Target: putative toxin-antitoxin system, toxin component, from bacteria.

Target sequence: MERIDIIGFLRNEKEDLKKKFGVISIGLFGSFAKGNQQHESDIDLLVELSEPSFDSLAGLQLHLEKKLGKSVDLVRKRKGLSDRFLKRIERDIQYA

Starting antibody Fv (VH and VL, each numbered sequentially): VH: QVQLVQSGAEVKKPGASVKVSCKASGYTFTNSWMHWVRQAPGQGLEWMGYIIEDDGETNYHQNFKDRVTMTRDTSISTAYMELSRLRSDDTAVYYCARQGISTRTQTIERPWGQGTTVTVSS VL: DIVMSQSPSSLSASVGDRVTITCKSSQSIYNSNTGINGLAWYQQKPGKSPKLLIYWASYRASGVPDRFSGSGSGTDFTLTISSLQPEDFATYYCQQSYRGYTFGQGTKLEIK

The predicted pose of the binder on its target:
């Protein structure tokens, strides 16, 4: 499974993710975005939710893991994210 | 194996404060939320609030908003609930409950601490 | 707050019985955006902390026996124990998570 497969899936699902989970934006970063992922690598996603709740965030994560067949690490876009983290991923992040 | 271990029982006088700790061990959840719930003797469960462990954001029930403070220290995997201006009707067992996702089992997990008895009496 | 009303407040049953407990919310707790009913069921034995049985109305938590099942949507929810065992005598609580967090008053299940 490669970056293009993940991005293609997210783009095809975009309206459903917005409707069901309130996804405003979703971006792929980390090893899959760089193309240096290993077999055991998690899919790293940065998400912005319109009305974040535990149920919506958990529902989104479990839905994506089921559809992608791999572990998904969701990072919620929020005011607490460090500037260093944001700068680090900004080069390679690809939004669906 | 989920384990939440709370601090020991406390006896307090009216007007005092109590701070209960809840130490997590054995795992790390993604998107973990720590809830505090109390139960007065012979009564049902009463939700007090939560703290989101990642960013420290809190949400308190209006009945406790002016008296409760929830914090965490991520370096020791410990959450705290402090209740001030104690009254006799604050006598209860106080529970922490961690809300998270197990990626291993792809299920919601909600482990609870063993409870901390707080007795408020003059 | 969304009020959660359980019925009955208590009941007596025998080992092997099928038991149903209901929980009604004062307003719908179905999120039409996520398809999630924010409803959980807990079991609590005397002197012990609560244990999650069911989440999102019908999903069984890890390690919970399959004799426990949840159903319902919107405002009306049911916990069913298909064949009651000696260890199932406890107090059961529902909880909503749609707007804030509110517990029902509890249902005490006693041995007949």
């Amino acid at each position: 499974m490669e970056r293009i497969d993940i991005i293609g899936f997210l783009r095809n699902e975009k309206e459903d993710l917005k409707k069901k989970f309130g996804v405003i934006s979703i971006g792929l970063f980390g090893s899959f975005a760089k193309g240096n992922q290993q077999h055991e690598s998690d899919i790293d996603l940065l998400v912005e939710l319109s009305e974040p709740s535990f149920d919506s965030l958990a529902g989104l994560q479990l839905h994506l893991e089921k559809k992608l067949g791999k572990s998904v690490d969701l990072v919620r876009k929020r005011k607490g994210l460090s500037d260093r983290f944001l700068k680090r991923i900004e080069r390679d992040i690809q939004y669906a | 194996q989920v384990q939440l271990v709370q601090s020991g029982a406390e006896v307090k006088k009216p007007g005092a404060s109590v701070k209960v700790s809840c130490k997590a061990s054995g795992y790390t959840f993604t998107n973990s939320w720590m809830h505090w719930v109390r139960q007065a003797p012979g009564q049902g469960l009463e939700w007090m609030g939560y703290i989101i462990e990642d960013d420290g954001e809190t949400n308190y029930h209006q009945n406790f908003k002016d008296r409760v403070t929830m914090t965490r220290d991520t370096s020791i995997s410990t959450a705290y609930m402090e209740l001030s201006r104690l009254r006799s009707d604050d006598t209860a067992v106080y529970y922490c409950a961690r809300q998270g996702i197990s990626t291993r089992t792809q299920t919601i997990e909600r482990p609870w601490g063993q409870g901390t008895t707080v007795t408020v009496s003059s | 707050d969304i009020v959660m009303s359980q019925s009955p407040s208590s009941l007596s049953a025998s080992v092997g019985d099928r038991v149903t407990i209901t929980c009604k919310s004062s307003q719908s707790i179905y999120n039409s955006n996520t398809g999630i009913n924010g409803l959980a069921w807990y079991q609590q034995k005397p002197g012990k902390s609560p244990k999650l049985l069911i989440y999102w109305a019908s999903y069984r938590a890890s390690g919970v026996p399959d004799r426990f099942s949840g159903s319902g949507s919107g405002t009306d929810f049911t916990l069913t124990i298909s064949s009651l065992q000696p260890e199932d005598f406890a107090t059961y609580y529902c909880q909503q998570s749609y707007r804030g967090y509110t517990f029902g008053q509890g249902t005490k299940l006693e041995i007949k």

All structures and binding effects described here are predicted by computation, and none has been measured.

## Trial 1

VH G100F/VL T34E leaves predicted binding essentially unchanged. VH F100, despite its added ring, only grazes target F54, as the glycine does. VL E34 keeps the threonine's packing against target F21 and S56 but loses the backbone-to-backbone hydrogen bond with target K20, and VL I36 comes away from target D55. Neither mutation is carried forward.

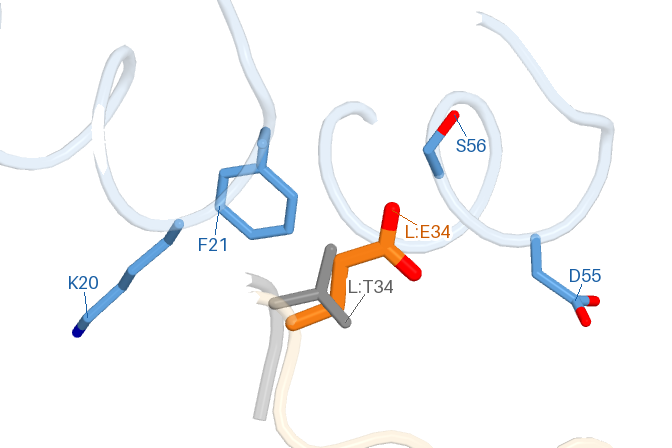
VL T34E beside target K20, F21, D55 and S56, with the old side chain in gray, the new one in orange and target residues in blue. In every panel, a dashed line is a polar contact in that particular model; some don't hold up in repeat predictions, and the text doesn't count them.

## Trial 2

VH G100F/VL T34N scores above the starting design and becomes the parent sequence. VH F100 again only grazes target F54. VL N34 rests on target F21, giving up the packing on S56 and the backbone bond with K20. Only VL 34 differs from trial 1, so asparagine is preferred to glutamate in this background. The contacts do not explain the gain over the start, and the share due to VH F100 is unknown.

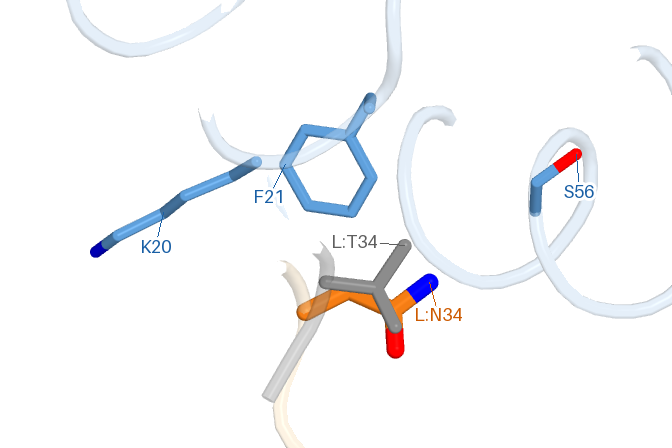
VL T34N with target K20, F21 and S56.

## Trial 3

With VH I101W/VH Q106R, predicted binding is about the same. VH I101 lies against A58, Q61 and L62 on a target helix, and tryptophan keeps Q61 and L62 but loses A58. VH Q106 brushes target L62 and E65, whereas arginine finds no stable partner, even with that glutamate nearby. VL N34 gains a hydrogen bond to the target K20 backbone, while VL W56 loses its packing on target L62. These changes may offset one another. The parent sequence stays.

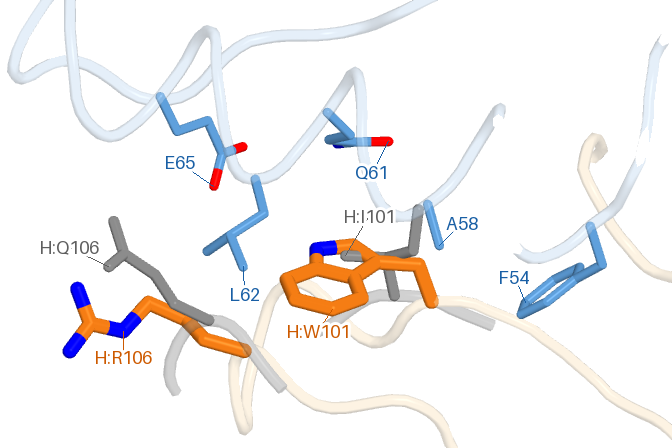
VH I101W/VH Q106R with target F54, A58, Q61, L62 and E65.

## Trial 4

VH I101F/VL W56Y scores level with the parent sequence and is not kept. VH F101 holds target Q61 and L62 and exchanges A58 for E65. VL Y56 preserves the tryptophan's hydrogen bond to target D55 and its packing on D55 and L62, but the smaller ring no longer covers A58 and G59. Elsewhere, salt bridges from VH D55 to target R78 and from VH E57 to target R76 disappear, while packing on target L57 and R78 is added. Both aromatic replacements appear tolerated, with no net benefit.

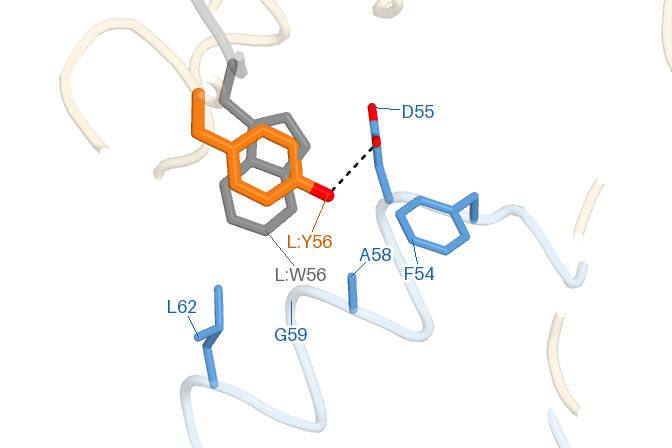
VL W56Y with target F54, D55, A58, G59 and L62.

## Trial 5

VH D54E/VL N34Y gives a predicted loss. The longer acid at VH 54 retains the salt bridge with target R78. VL Y34 packs against target F21 and S56 and restores the backbone bond with K20, and VL N33 gains a hydrogen bond to target E51. The interface looks richer, so the contacts do not account for the loss. Both mutations are dropped.

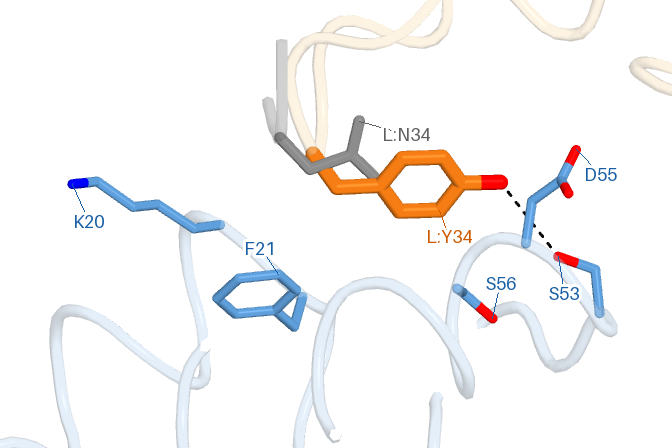
VL N34Y with target K20, F21, S53, D55 and S56.

## Trial 6

VH I101L/VL N33D improves predicted binding, and both mutations enter the parent sequence. Leucine meets the same target residues as isoleucine: A58, Q61 and L62. VL 33 moves its packing from target K20 to K19. Around them, VH Q106 settles on target L62 and VL N34 hydrogen bonds to the target K20 backbone, while VH E57 loses its salt bridge with target R76 and VH I108 leaves target A58. Leucine's branching may fit the helix better, and an acid may suit the neighboring lysines, but the trial cannot separate these effects.

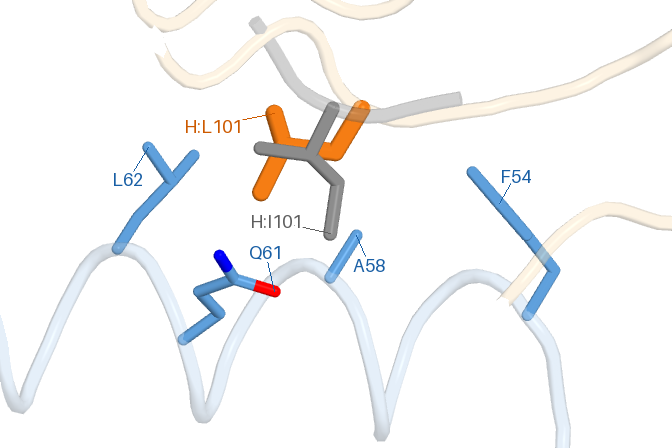
VH I101L with target F54, A58, Q61 and L62.

## Trial 7

VH Q106G/VL D33S is disfavored by the calculation. Glycine removes the glutamine's packing on target L62 and its hydrogen bond to E65. VL S33 lies against target K20 instead of K19, and VL N34 loses both its packing and its hydrogen bond there. VH E57 regains its salt bridge with target R76, evidently without making up the difference. Either mutation could be responsible, and the parent sequence is retained.

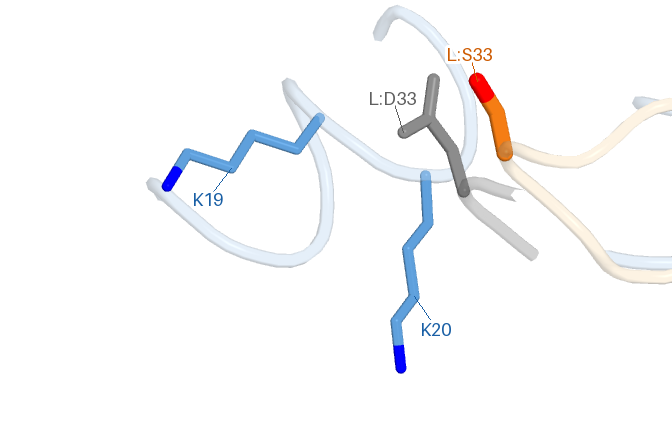
VL D33S with target K19 and K20.

## Trial 8

VH D55G/VH L101G/VH T103R scores far below the parent sequence and is discarded. VH G55 gives up the aspartate's salt bridge with target R76 and its packing on R78. VH G101 leaves the target's A58, Q61 and L62 patch without its leucine. VH R103 reaches much farther than threonine, forming salt bridges with target D42 and D73, and VH D54 and E57 take over the pairing with target R76. The new charge pairs probably cannot replace the side chains removed.

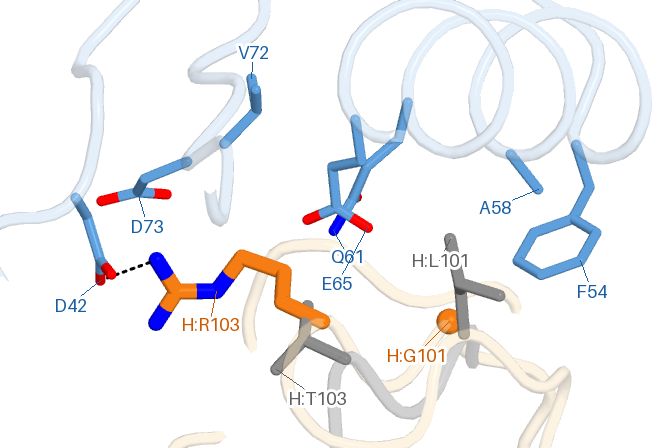
VH T103R/VH L101G with target D42, F54, A58, Q61, E65, V72 and D73.

## Trial 9

For VH E57R/VH S102P, predicted binding is reduced. VH R57 packs against target P52 but brings a positive charge close to target R76, which the glutamate only brushes. VH P102 adds a backbone hydrogen bond to target Q61, where serine has no lasting contact. The binder shifts on the target, gaining packing on target L57 while VH L101 and Q106 both leave target L62. Charge repulsion is a plausible cause, though it is not isolated. The parent sequence stands.

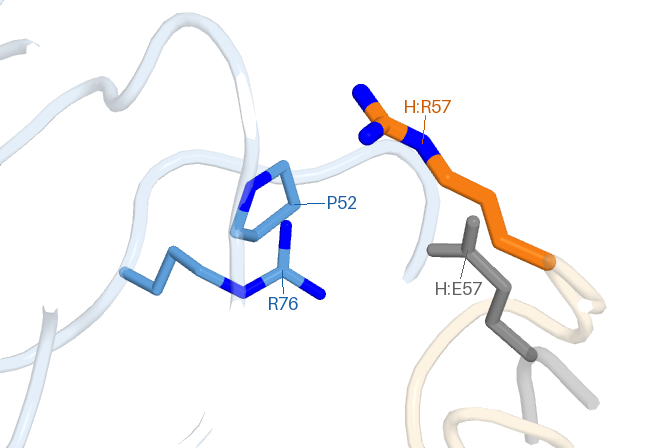
VH E57R with target P52 and R76.

## Trial 10

VH N31D/VH L101I scores below the parent sequence, so neither mutation is kept. VH N31 hydrogen bonds to the backbone of target L74, and aspartate, which lacks the amide's donor group, loses that bond. VH I101 holds target A58 and Q61 but not L62, and VH Q106 lets go of target L62 and E65. The result agrees with trial 6 in suggesting leucine over isoleucine, although the lost backbone bond could matter as much.

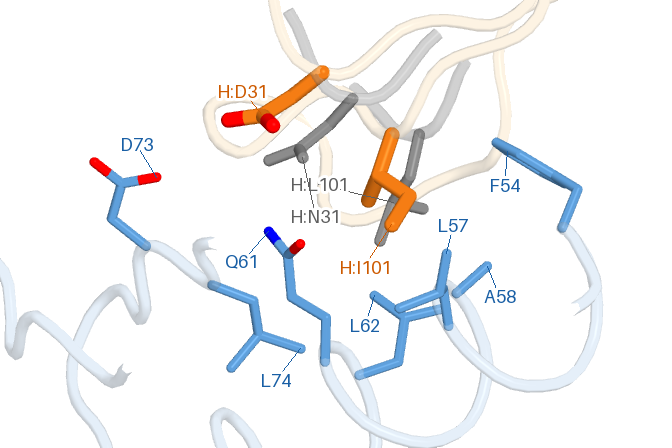
VH L101I/VH N31D with target F54, L57, A58, Q61, L62, D73 and L74.

## Trial 11

VH S102P/VH Q106G/VH R110T gives a predicted gain and becomes the parent sequence. The mutated residues touch little: VH P102 grazes target Q61, VH G106 surrenders the glutamine's hold on target L62 and E65, and VH 110 has no persistent contact before or after. However, VH R104 now forms a salt bridge with target D42 and a hydrogen bond to the target E40 backbone, and VH W33 adds packing on target L57.

Proline restricts the backbone and glycine frees it, so together they may reshape CDR-H3 to present VH R104. Each appears with other partners in a losing trial (7 and 9), so the credit belongs to the combination, VH R110T included.

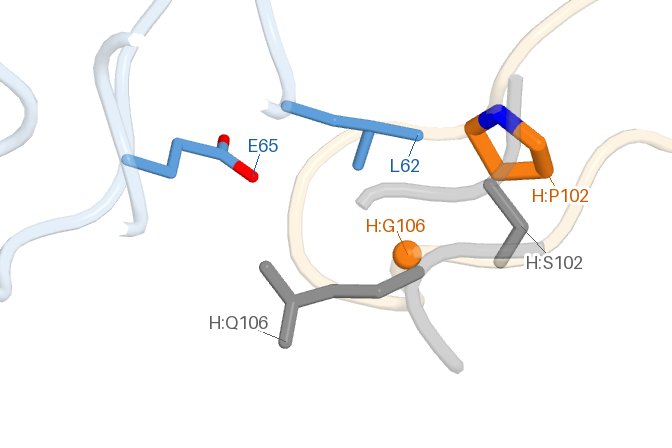
VH Q106G/VH S102P with target L62 and E65.

## Trial 12

VH D55Y/VH G106W sharply reduces predicted binding. VH Y55 lies against target R76 and R78 and hydrogen bonds to the R76 backbone, but it cannot replace the aspartate's salt bridge. VH W106 adds packing on target L62 and E65, while VH W33 loses target L57. As in trial 8, removing the acid at VH 55 accompanies a large loss, though tryptophan might also disturb a loop shape that glycine permits. Both mutations are set aside.

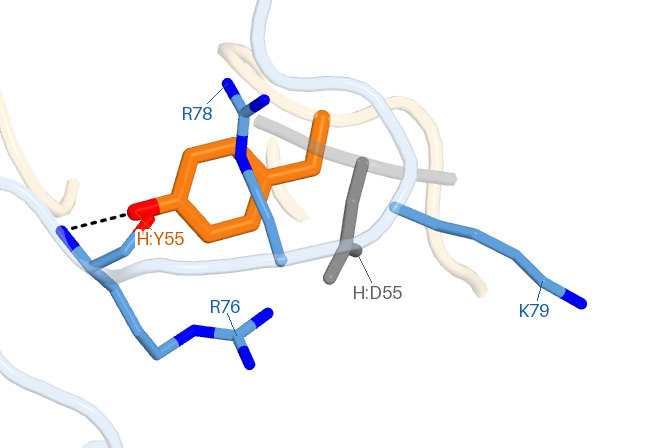
VH D55Y with target R76, R78 and K79.

## Trial 13

VL I36L/VL W56A/VL S97R is strongly disfavored by the calculation. The variant cannot be placed reliably on the target, so its contacts are unknown. In the parent sequence, which is retained, VL W56 and S97 both hydrogen bond to target D55, and the tryptophan also covers target A58, G59 and L62. VL I36 is marginal. Alanine removes the ring and its donor, and arginine may be too long for the serine's site, so either could plausibly undo this part of the interface.

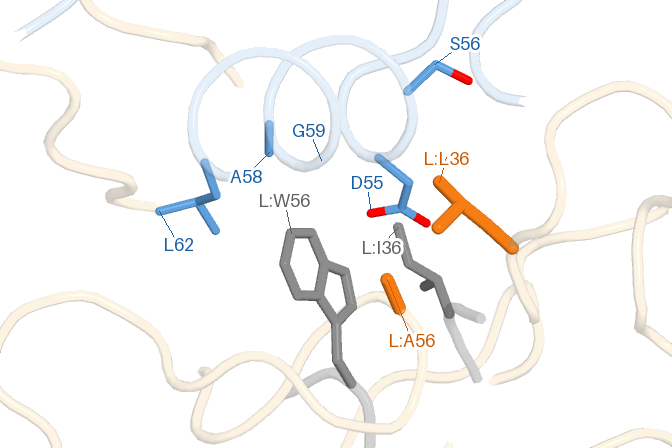
VL W56A/VL I36L with target D55, S56, A58, G59 and L62.

## Trial 14

VH D54W/VH Q99W brings a large predicted loss and is not adopted. VH 54 trades the aspartate's packing on target R78 for a hydrophobic patch of target V75, L81 and F85. VH W99 sits on target F54, as the glutamine does. VH D55 and E57 gain salt bridges with the target arginines, but VH L101 comes off target Q61 and L62, and VH N31 off target L57. The added bulk may lever the binder away from the central helix.

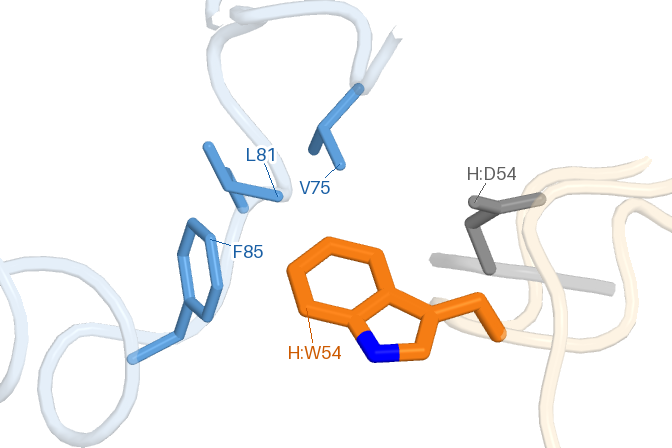
VH D54W with target V75, L81 and F85, the old binder superimposed on the new pose.

## Trial 15

With VH D54E/VH L101T/VL D33G, the design scores far below the parent sequence, which stays. VH E54 leaves target R78. VH T101 packs on target Q61 and makes a backbone hydrogen bond to it, but misses A58 and L62. VL G33 loses the packing on target K19. The VH N31 bond to target L74 and the VH R104 salt bridge with target D42 also go. Together with trial 8, this suggests that VH 101 needs a sizeable hydrophobic side chain, though neither trial tests it alone.

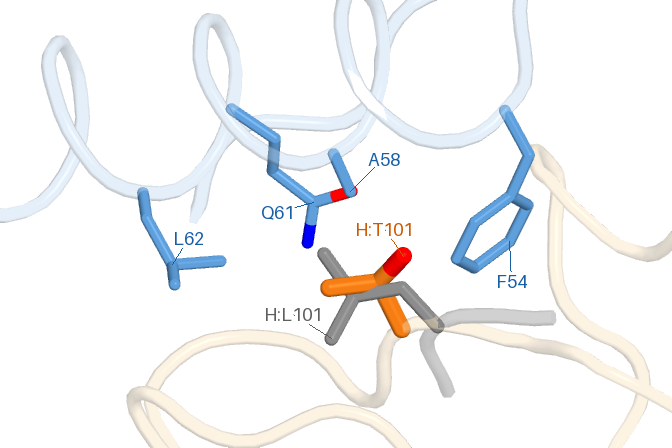
VH L101T with target F54, A58, Q61 and L62.

## Trial 16

VH F100Y/VL N34E reduces predicted binding and is not carried forward. Either ring at VH 100 only skims target F54. VL E34 keeps target F21 and gains packing and a hydrogen bond at S56, but loses the asparagine's packing on K20 and its bond to that backbone. VL D33 also leaves target K19. Given the comparison between trials 1 and 2, the glutamate is the likelier cause.

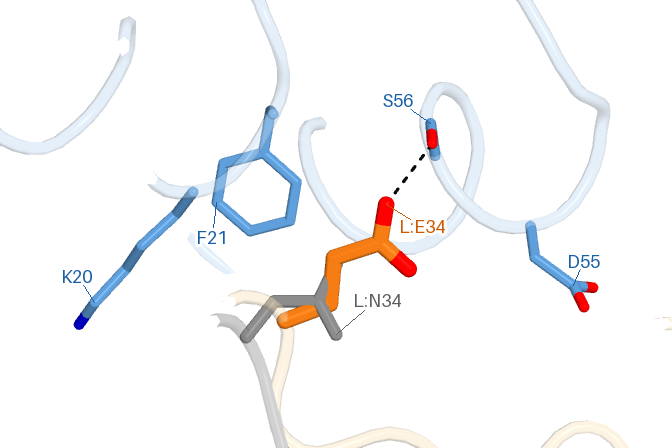
VL N34E with target K20, F21, D55 and S56.

## Resulting design

The best design is that of trial 11, whose predicted binding is far above the start and whose interface is modelled with confidence. It carries VH G100F/I101L/S102P/Q106G/R110T and VL N33D/T34N.

Final sequence: VH: QVQLVQSGAEVKKPGASVKVSCKASGYTFTNSWMHWVRQAPGQGLEWMGYIIEDDGETNYHQNFKDRVTMTRDTSISTAYMELSRLRSDDTAVYYCARQFLPTRTGTIETPWGQGTTVTVSS VL: DIVMSQSPSSLSASVGDRVTITCKSSQSIYNSDNGINGLAWYQQKPGKSPKLLIYWASYRASGVPDRFSGSGSGTDFTLTISSLQPEDFATYYCQQSYRGYTFGQGTKLEIK

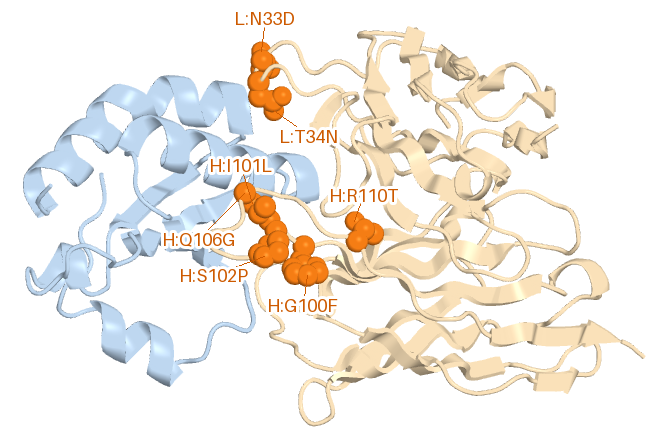
The whole final complex, with the target in pale blue, the binder in pale orange and side chains that differ from the start as orange spheres.

## What the target asks of a binder

The predictions favor close coverage of the target's helical face from F54 to L62. VH W33, Q99 and I108 gather around target F54, while VH 101 covers target A58, Q61 and L62. Leucine appears to suit that position best, and aromatic residues seem tolerated. Target D55 takes hydrogen bonds from VL S97 and from an aromatic donor at VL 56, either tryptophan or apparently tyrosine.

Around this core, the favored designs match the target's charges and bond to its backbone. VH D55 pairs with target R76, VH R104 pairs with target D42, and VL D33 lies against target K19. The amides of VH N31 and VL N34 reach the backbones of target L74 and K20. VH P102, G106 and T110 are favored as a set, possibly through loop shape.

Because mutations come in groups, the warnings are inferences. The predictions argue against small residues at VH 101, losing the acid at VH 55, a positive charge beside target R76, and acids in place of the backbone-binding asparagines. They also disfavor tryptophans at VH 54 and 99 together, and replacing the VL partners of target D55 with alanine and arginine. New contacts at the rim bring no predicted gain in the trials where VH 101 loses its hold on the central helix.